Interviewer: How does a small helical binder cover a site where greasy side chains lie among arginines and acidic residues? The target is an MPN domain-containing protein from Alphaproteobacteria.

Its sequence is: MIQHDPKEISERGASGFSETEIATLDAARTILRRHARSTVALQSWAMLTDYLALNAVHERVEVFRVLLLDRKNRLIRDRVMTRGSIDHVPVYVSEVLRSALVLDASALILCHNHPSGDPQPSQTDIDLTRKIVEACKVMEIVVHDHIIVGFGREKNAFSMRAAGMMSD

The starting minibinder is: SEAEEFKADLEALLGRVRAIIAKLSKSDSKLAKQKKALFEAAEGHIIKMIEGLEAGEKGEGKVAYHYHRLLDVLDELEELRRATQ

Structure prediction before any mutation:
């Protein structure tokens, strides 16, 4: 007679997460929803650049992210799309659009950091930005800007919109 | 205040996350190690949000940053949960 290992039965009929683990994940999401006012931190250039500079401080590689905004420009979600140089690790425009559509975003801000500290965009950055803007335009999603962050908050953020680089 | 309520909620959550990490640390299984790494990442973000709330207005960007990093970790935990079904 074959004895059933309780672990075997659990793996066949359950997720492998305990009730305590699941309840804690649910509690975490509930707490975050209750306190979603964190979106007001991105209402000004100063707040936005402070937020993005914190991203640069914590990243040792290039990280491309999309800030997903509702129609009142509140931050719904901050999604990392790639880690690594945009020249060598592709950003898929379709995945940017999918994220925006799934989360019902009305607008995006594109951002990434340059670990070198120099926030000047590459041609690859410009080309990608224009592709995303074109694709989002079809779906009526506004791309407000693409911001590149180097070191130092005051002098090391580059706005592609201010530089006239968002479209041809 | 909203900040005091948020901090209190995060402190309670931190205690629960730490208890889970301690329990997972007693297991050698691959799944336990995967869960432990993600709960440790969540712990780190919760701690940084509490620090940001204690800093008042100066900490708002830090709170917002770690808020969204915690959402990333929760999404990864949910993906792991689905993969184990």
């Amino acid at each position: 007679m074959i004895q059933h290992d309780p672990k075997e039965i659990s793996e066949r009929g359950a997720s492998g997460f305990s009730e305590t683990e699941i309840a804690t994940l649910d509690a975490a999401r509930t707490i975050l929803r209750r306190h979603a006012r964190s979106t007001v931190a991105l209402q000004s250039w100063a707040m936005l650049t402070d937020y993005l500079a914190l991203n640069a401080v914590h990243e040792r590689v290039e990280v491309f992210r999309v800030l997903l905004l509702d129609r009142k420009n509140r931050l719904i979600r901050d999604r990392v799309m790639t880690r690594g140089s945009i020249d060598h690790v592709p950003v898929y425009v379709s995945e940017v659009l999918r994220s925006a559509l799934v989360l019902d975003a009305s607008a995006l801000i594109l951002c990434h950091n340059h670990p070198s500290g120099d926030p000047q965009p590459s041609q690859t950055d410009i080309d990608l930005t224009r592709k995303i803007v074109e694709a989002c335009k079809v779906m009526e999603i506004v791309v407000h800007d693409h911001i590149i962050v180097g070191f130092g908050r005051e002098k090391n953020a580059f706005s592609m919109r201010a530089a006239g680089m968002m479209s041809d | 205040s909203e900040a005091e309520e948020f901090k209190a909620d995060l402190e309670a959550l931190l205690g629960r996350v730490r208890a889970i990490i301690a329990k997972l640390s007693k297991s050698d299984s691959k799944l336990a190690k995967q869960k432990k790494a993600l709960f440790e990442a969540a712990e780190g973000h919760i701690i940084k949000m509490i620090e940001g709330l204690e800093a008042g207005e100066k900490g708002e960007g830090k709170v917002a940053y770690h808020y969204h990093r915690l959402l990333d970790v929760l999404d990864e935990l949910e993906e792991l949960r689905r993969a184990t079904q």

Designer: It has to bury the greasy parts while giving nearby charges a partner or access to water. Every structure and effect on binding here is computed, not measured. Each candidate is built on and compared with the reference, the best design so far.

Interviewer: What does L to E at position 71, in helix 3, do?

Designer: Predicted binding is improved, making this the reference. Like leucine, glutamate lies against target L32 and R77, but it adds a salt bridge to R77, the likely source of the gain.

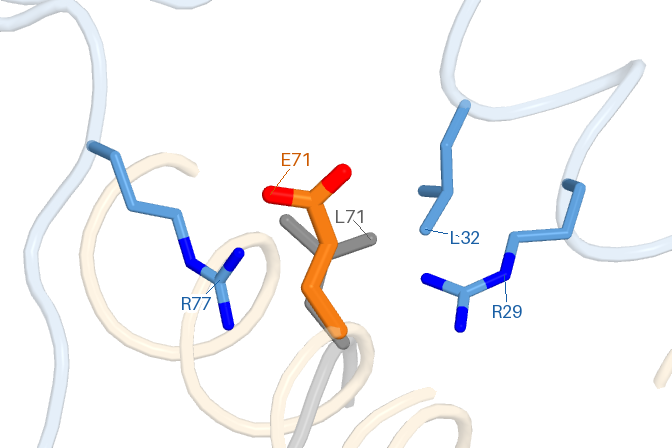
L to E at position 71 beside target R29, L32 and R77, with the old side chain gray, the new orange and the target blue. These views use one predicted model apiece and draw its polar contacts as dashes; the text counts only contacts that most of the models share.

Interviewer: And H to F at position 68, a turn away?

Designer: That is predicted to bind worse. Histidine touches target R77 and hydrogen-bonds to the D78 backbone. Phenylalanine cannot make that bond, and its contacts with target V40 and L75 apparently fail to compensate.

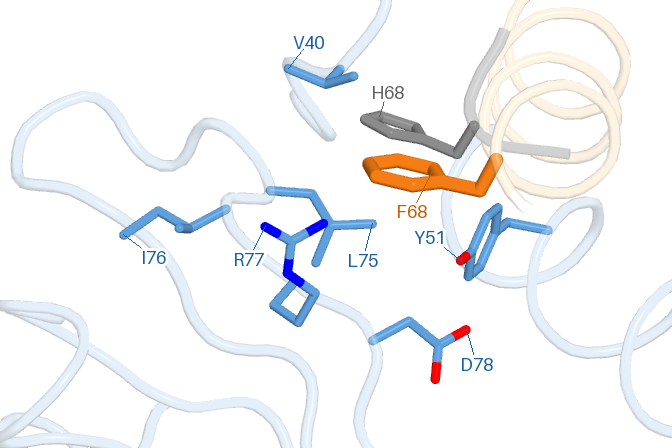
H to F at position 68 near target V40, L75, R77 and D78.

Interviewer: Suppose that substitution comes with E to A at position 5 and F to Y at position 6, in helix 1?

Designer: Predicted binding is again reduced. Position 5 only grazes target H35 either way, while binder Y6 trades target I31 for a hydrogen bond to T39. Binder F68 now makes broad contact, but still lacks the backbone bond.

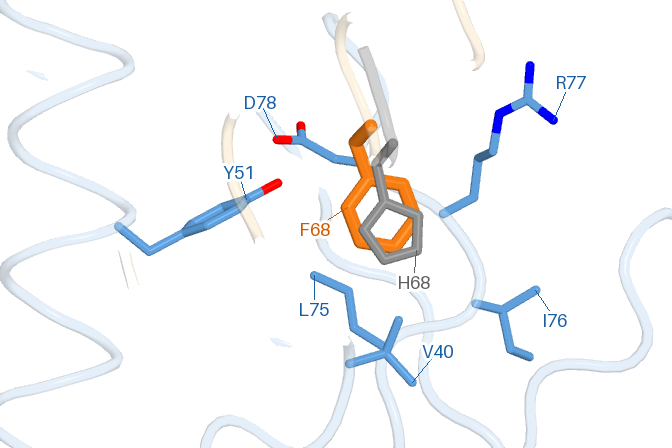
H to F at position 68 among target V40, Y51 and L75 to D78.

Interviewer: What about R to H at position 69?

Designer: It reduces predicted binding. Although close to the target's positive R65, the arginine forms a salt bridge and a backbone hydrogen bond with target D78. Histidine, shorter and mostly neutral, finds no lasting contact.

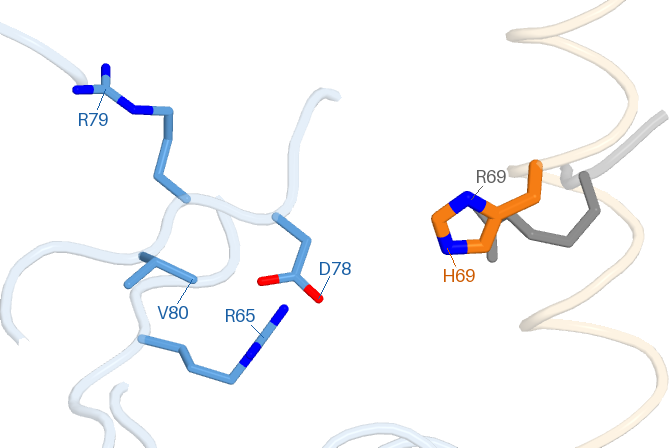
R to H at position 69 near target R65, D78 and V80.

Interviewer: Take K to W at position 35, in helix 2, with H to D at position 68 and R to N at position 69.

Designer: This candidate is predicted to bind far worse. Tryptophan loses lysine's salt bridge to target E21 and hydrogen bond to the G16 backbone. Positions 68 and 69 disengage, the binder shifts, and its E71 leaves target R77. No single substitution can take the blame.

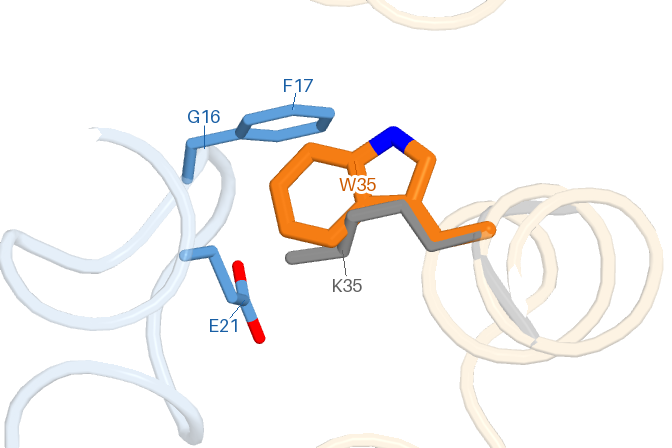
K to W at position 35 near target G16, F17 and E21, with the old binder overlaid on the new pose.

Interviewer: How about K to R at position 35, E to R at position 71 and D to Q at position 72?

Designer: Predicted binding is reduced. Binder R35 keeps the bridge to target E21 but not the G16 bond. Binder R71 reaches the target backbone at L75 and I76, yet positions 71 and 72 both lose their bridges to target R77, plausibly the greater cost.

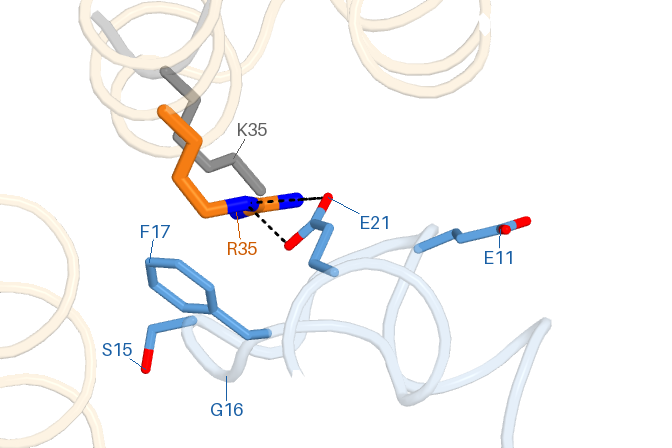
K to R at position 35 near target G16, F17 and E21.

Interviewer: And A to P at position 64?

Designer: It is predicted to bind worse. Alanine only skims the target, whereas proline rests against its T39, A41 and Y51. However, proline may strain helix 3, and binder R69 loses its bond to the target backbone.

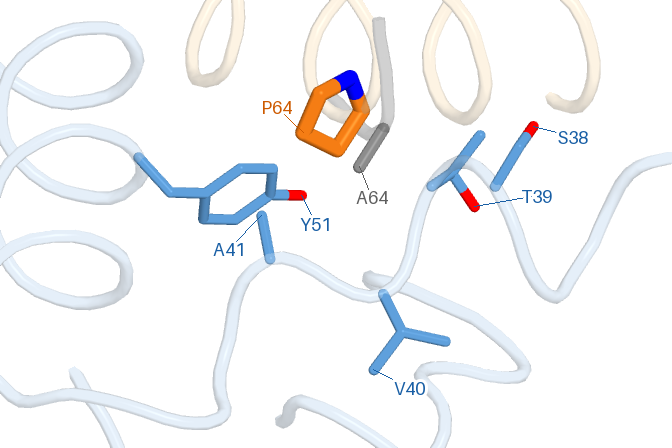
A to P at position 64 beside target T39, A41 and Y51.

Interviewer: What follows from E to L at position 5, Y to F at position 65 and D to N at position 75?

Designer: Reduced predicted binding. Position 5 stays peripheral, and the ring at 65 keeps target L54 and N55 while exchanging R65 for Y51. At 75, salt bridges to target R29 and R77 give way to a hydrogen bond with R29, so lost charge is a reasonable suspect.

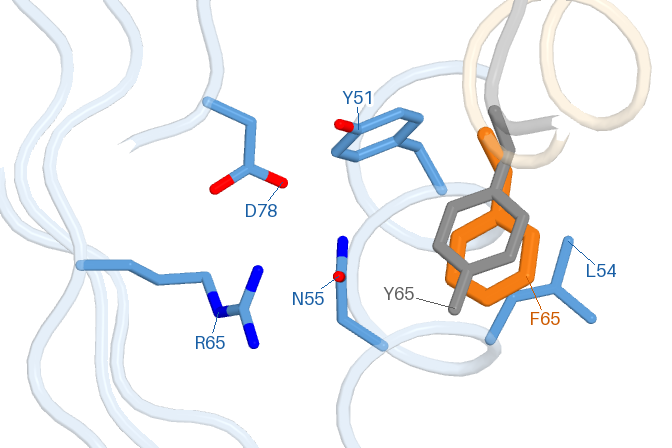
Y to F at position 65 near target Y51, L54, N55 and R65.

Interviewer: What about F to W at position 6 with G to M at position 61?

Designer: The pair is predicted to bind better and joins E71 in the reference. Glycine hardly reaches the target, while methionine extends from helix 3 onto target M47, D50 and Y51. Tryptophan keeps target H35 but loses I31. The newly covered patch may explain the gain, though neither substitution appears alone.

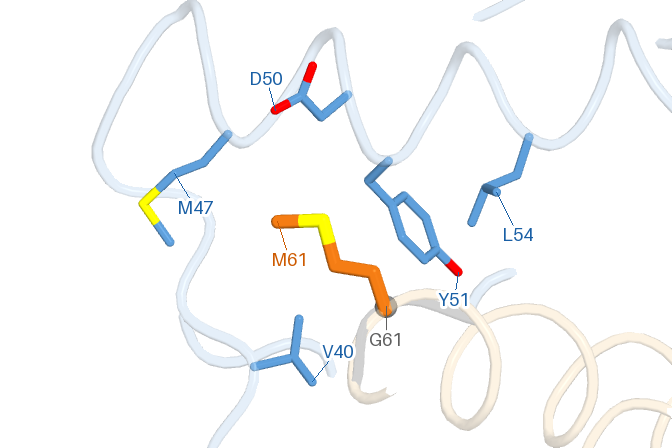
G to M at position 61 beside target M47, D50 and Y51.

Interviewer: Now I to L at position 20, K to R at position 35 and L to V at position 74?

Designer: Predicted binding is essentially unchanged, so the reference stays. Leucine keeps isoleucine's contacts with target T20, E21 and T24, and arginine preserves the E21 bridge. Valine swaps target A28 for L25 while retaining R29.

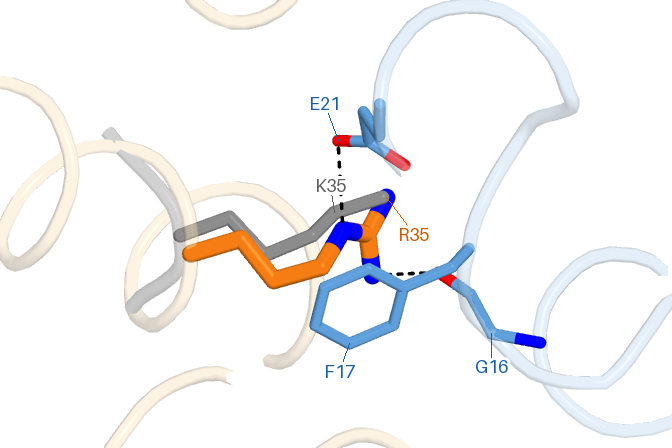
K to R at position 35 beside target G16, F17 and E21.

Interviewer: And E to L at position 60, Y to I at position 65 and T to S at position 84?

Designer: Together they reduce predicted binding. Positions 60 and 84 have little contact before or after. Isoleucine at 65 keeps target L54 and N55, exchanging H58 for Y51. Losing the tyrosine may matter, but the contacts give no clear explanation.

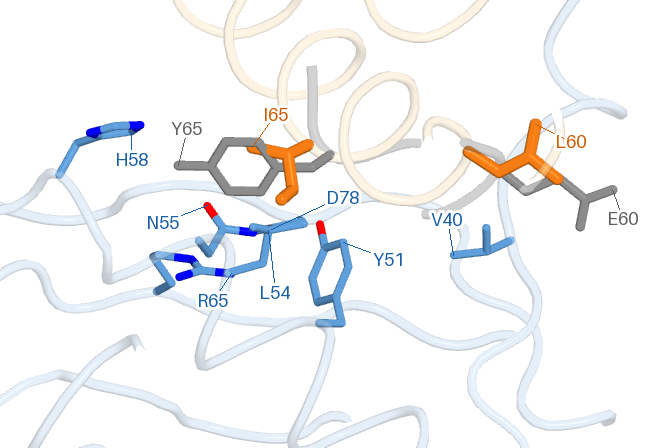
Y to I at position 65 and E to L at position 60, with target Y51, L54, N55 and H58.

Interviewer: Consider W to M at position 6, Y to A at position 67 and L to M at position 77.

Designer: Predicted binding stays about level, and none is kept. Both methionines preserve their positions' contacts. Alanine gives up tyrosine's contact with target A36 and bond to the L32 backbone, and binder E71 loses its bridge. Why this costs so little is unclear.

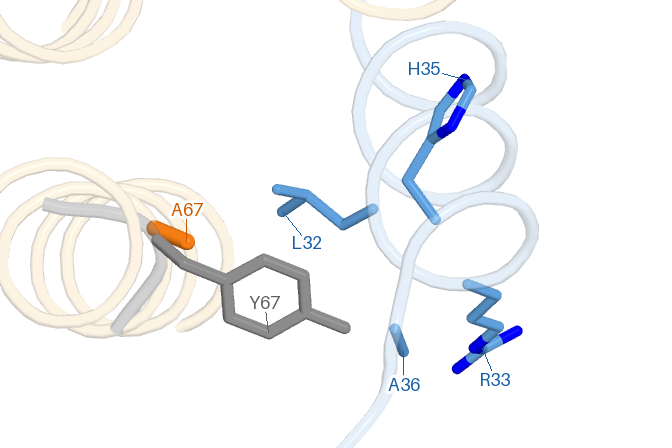
Y to A at position 67 near target L32 and A36.

Interviewer: What does L to F at position 77 do alone?

Designer: It leaves predicted binding much the same, and the reference stands. Either side chain sits against target F17 and L25, suggesting that this greasy patch accepts a ring without rewarding it.

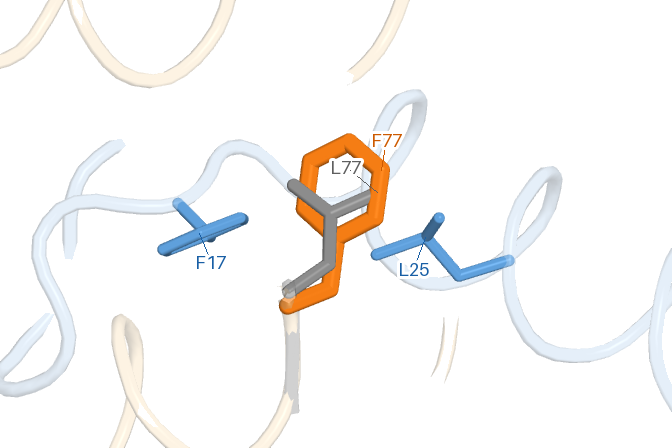
L to F at position 77 beside target F17 and L25.

Interviewer: How about W to Y at position 6, I to V at position 20 and Y to R at position 67?

Designer: Predicted binding is improved, and all three enter the reference. Tyrosine adds target S38 to H35, valine retains only target E21, and arginine keeps the bond to the target's L32 backbone. Binder L13 gains target A27, while binder E71 loses its bridge. These mixed changes single out no cause.

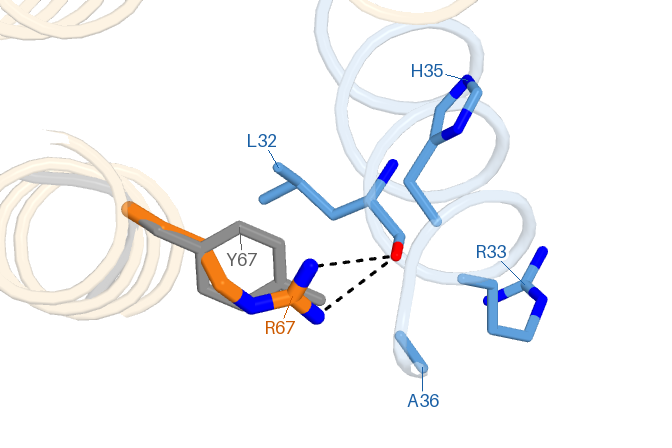
Y to R at position 67 near target L32, H35 and A36.

Interviewer: And D to F at position 9, K to F at position 35 and L to W at position 74?

Designer: Predicted binding is sharply reduced. Position 9 loses a salt bridge to target R34 and a hydrogen bond to H35. Position 35 loses its bonds to target E21 and G16. Tryptophan brings more bulk against the same target A28 and R29. Greasy contact seemingly cannot replace those polar pairings, though crowding could contribute.

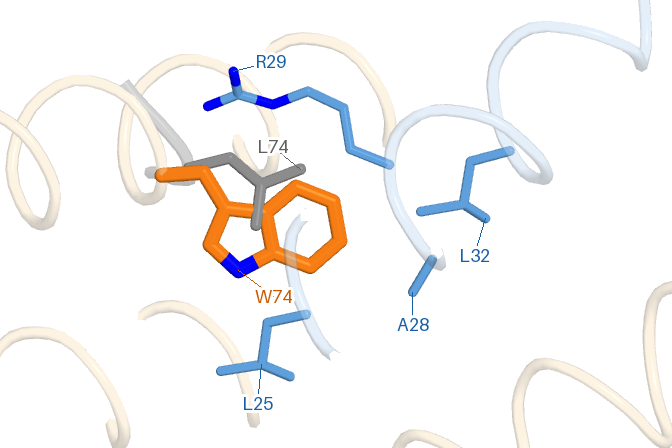
L to W at position 74 among target L25, A28, R29 and L32.

Interviewer: What about D to E at position 28, Y to R at position 65 and L to I at position 77?

Designer: That candidate is predicted to bind much worse. Position 28, in a loop, has no stable contact either way, and isoleucine retains target F17 and L25. Tyrosine at 65 lies against target Y51 and L54 and hydrogen-bonds to N55, whereas arginine scarcely engages, making it the likeliest cause.

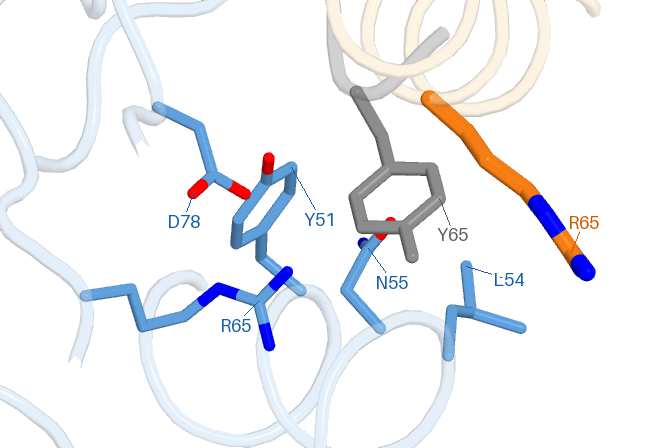
Y to R at position 65 near target Y51, L54, N55 and R65.

Interviewer: Which design comes out best?

Designer: The one carrying Y6, V20, M61, R67 and E71. It is predicted to bind far better than the start, with a confidently modelled interface.

Its sequence is: SEAEEYKADLEALLGRVRAVIAKLSKSDSKLAKQKKALFEAAEGHIIKMIEGLEAGEKGEMKVAYHRHRLEDVLDELEELRRATQ

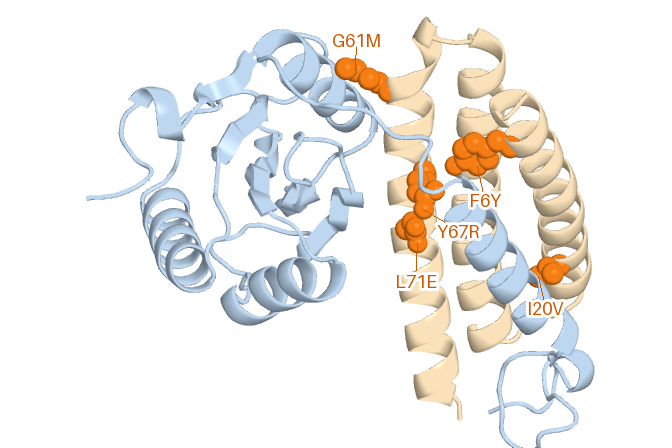
The final complex, with the target pale blue, the binder pale orange and side chains that differ from the start as orange spheres.

Interviewer: So what does this target want from a binder?

Designer: The predictions favor a greasy core bordered by matched charges. Binder L13, F39, L70, L74, L77 and L80 cover target residues from F17 to L32, with some freedom of shape at 77. Binder M61 and Y65 supply a long nonpolar chain and an aromatic ring around target Y51.

They also favor acids at binder positions 71, 72 and 75 facing target R77 and R29, although the bridge from 71 comes and goes. An acid at 9 pairs with target R34, a positive side chain at 35 with target E21, and binder H68 and R69 with target D78. Positions 6 and 67 appear more permissive.

They disfavor proline at 64, phenylalanine at 68 and histidine at 69. On evidence from combined substitutions only, they also argue against removing those acids, replacing the binder's Y65 or putting an aromatic ring at 35.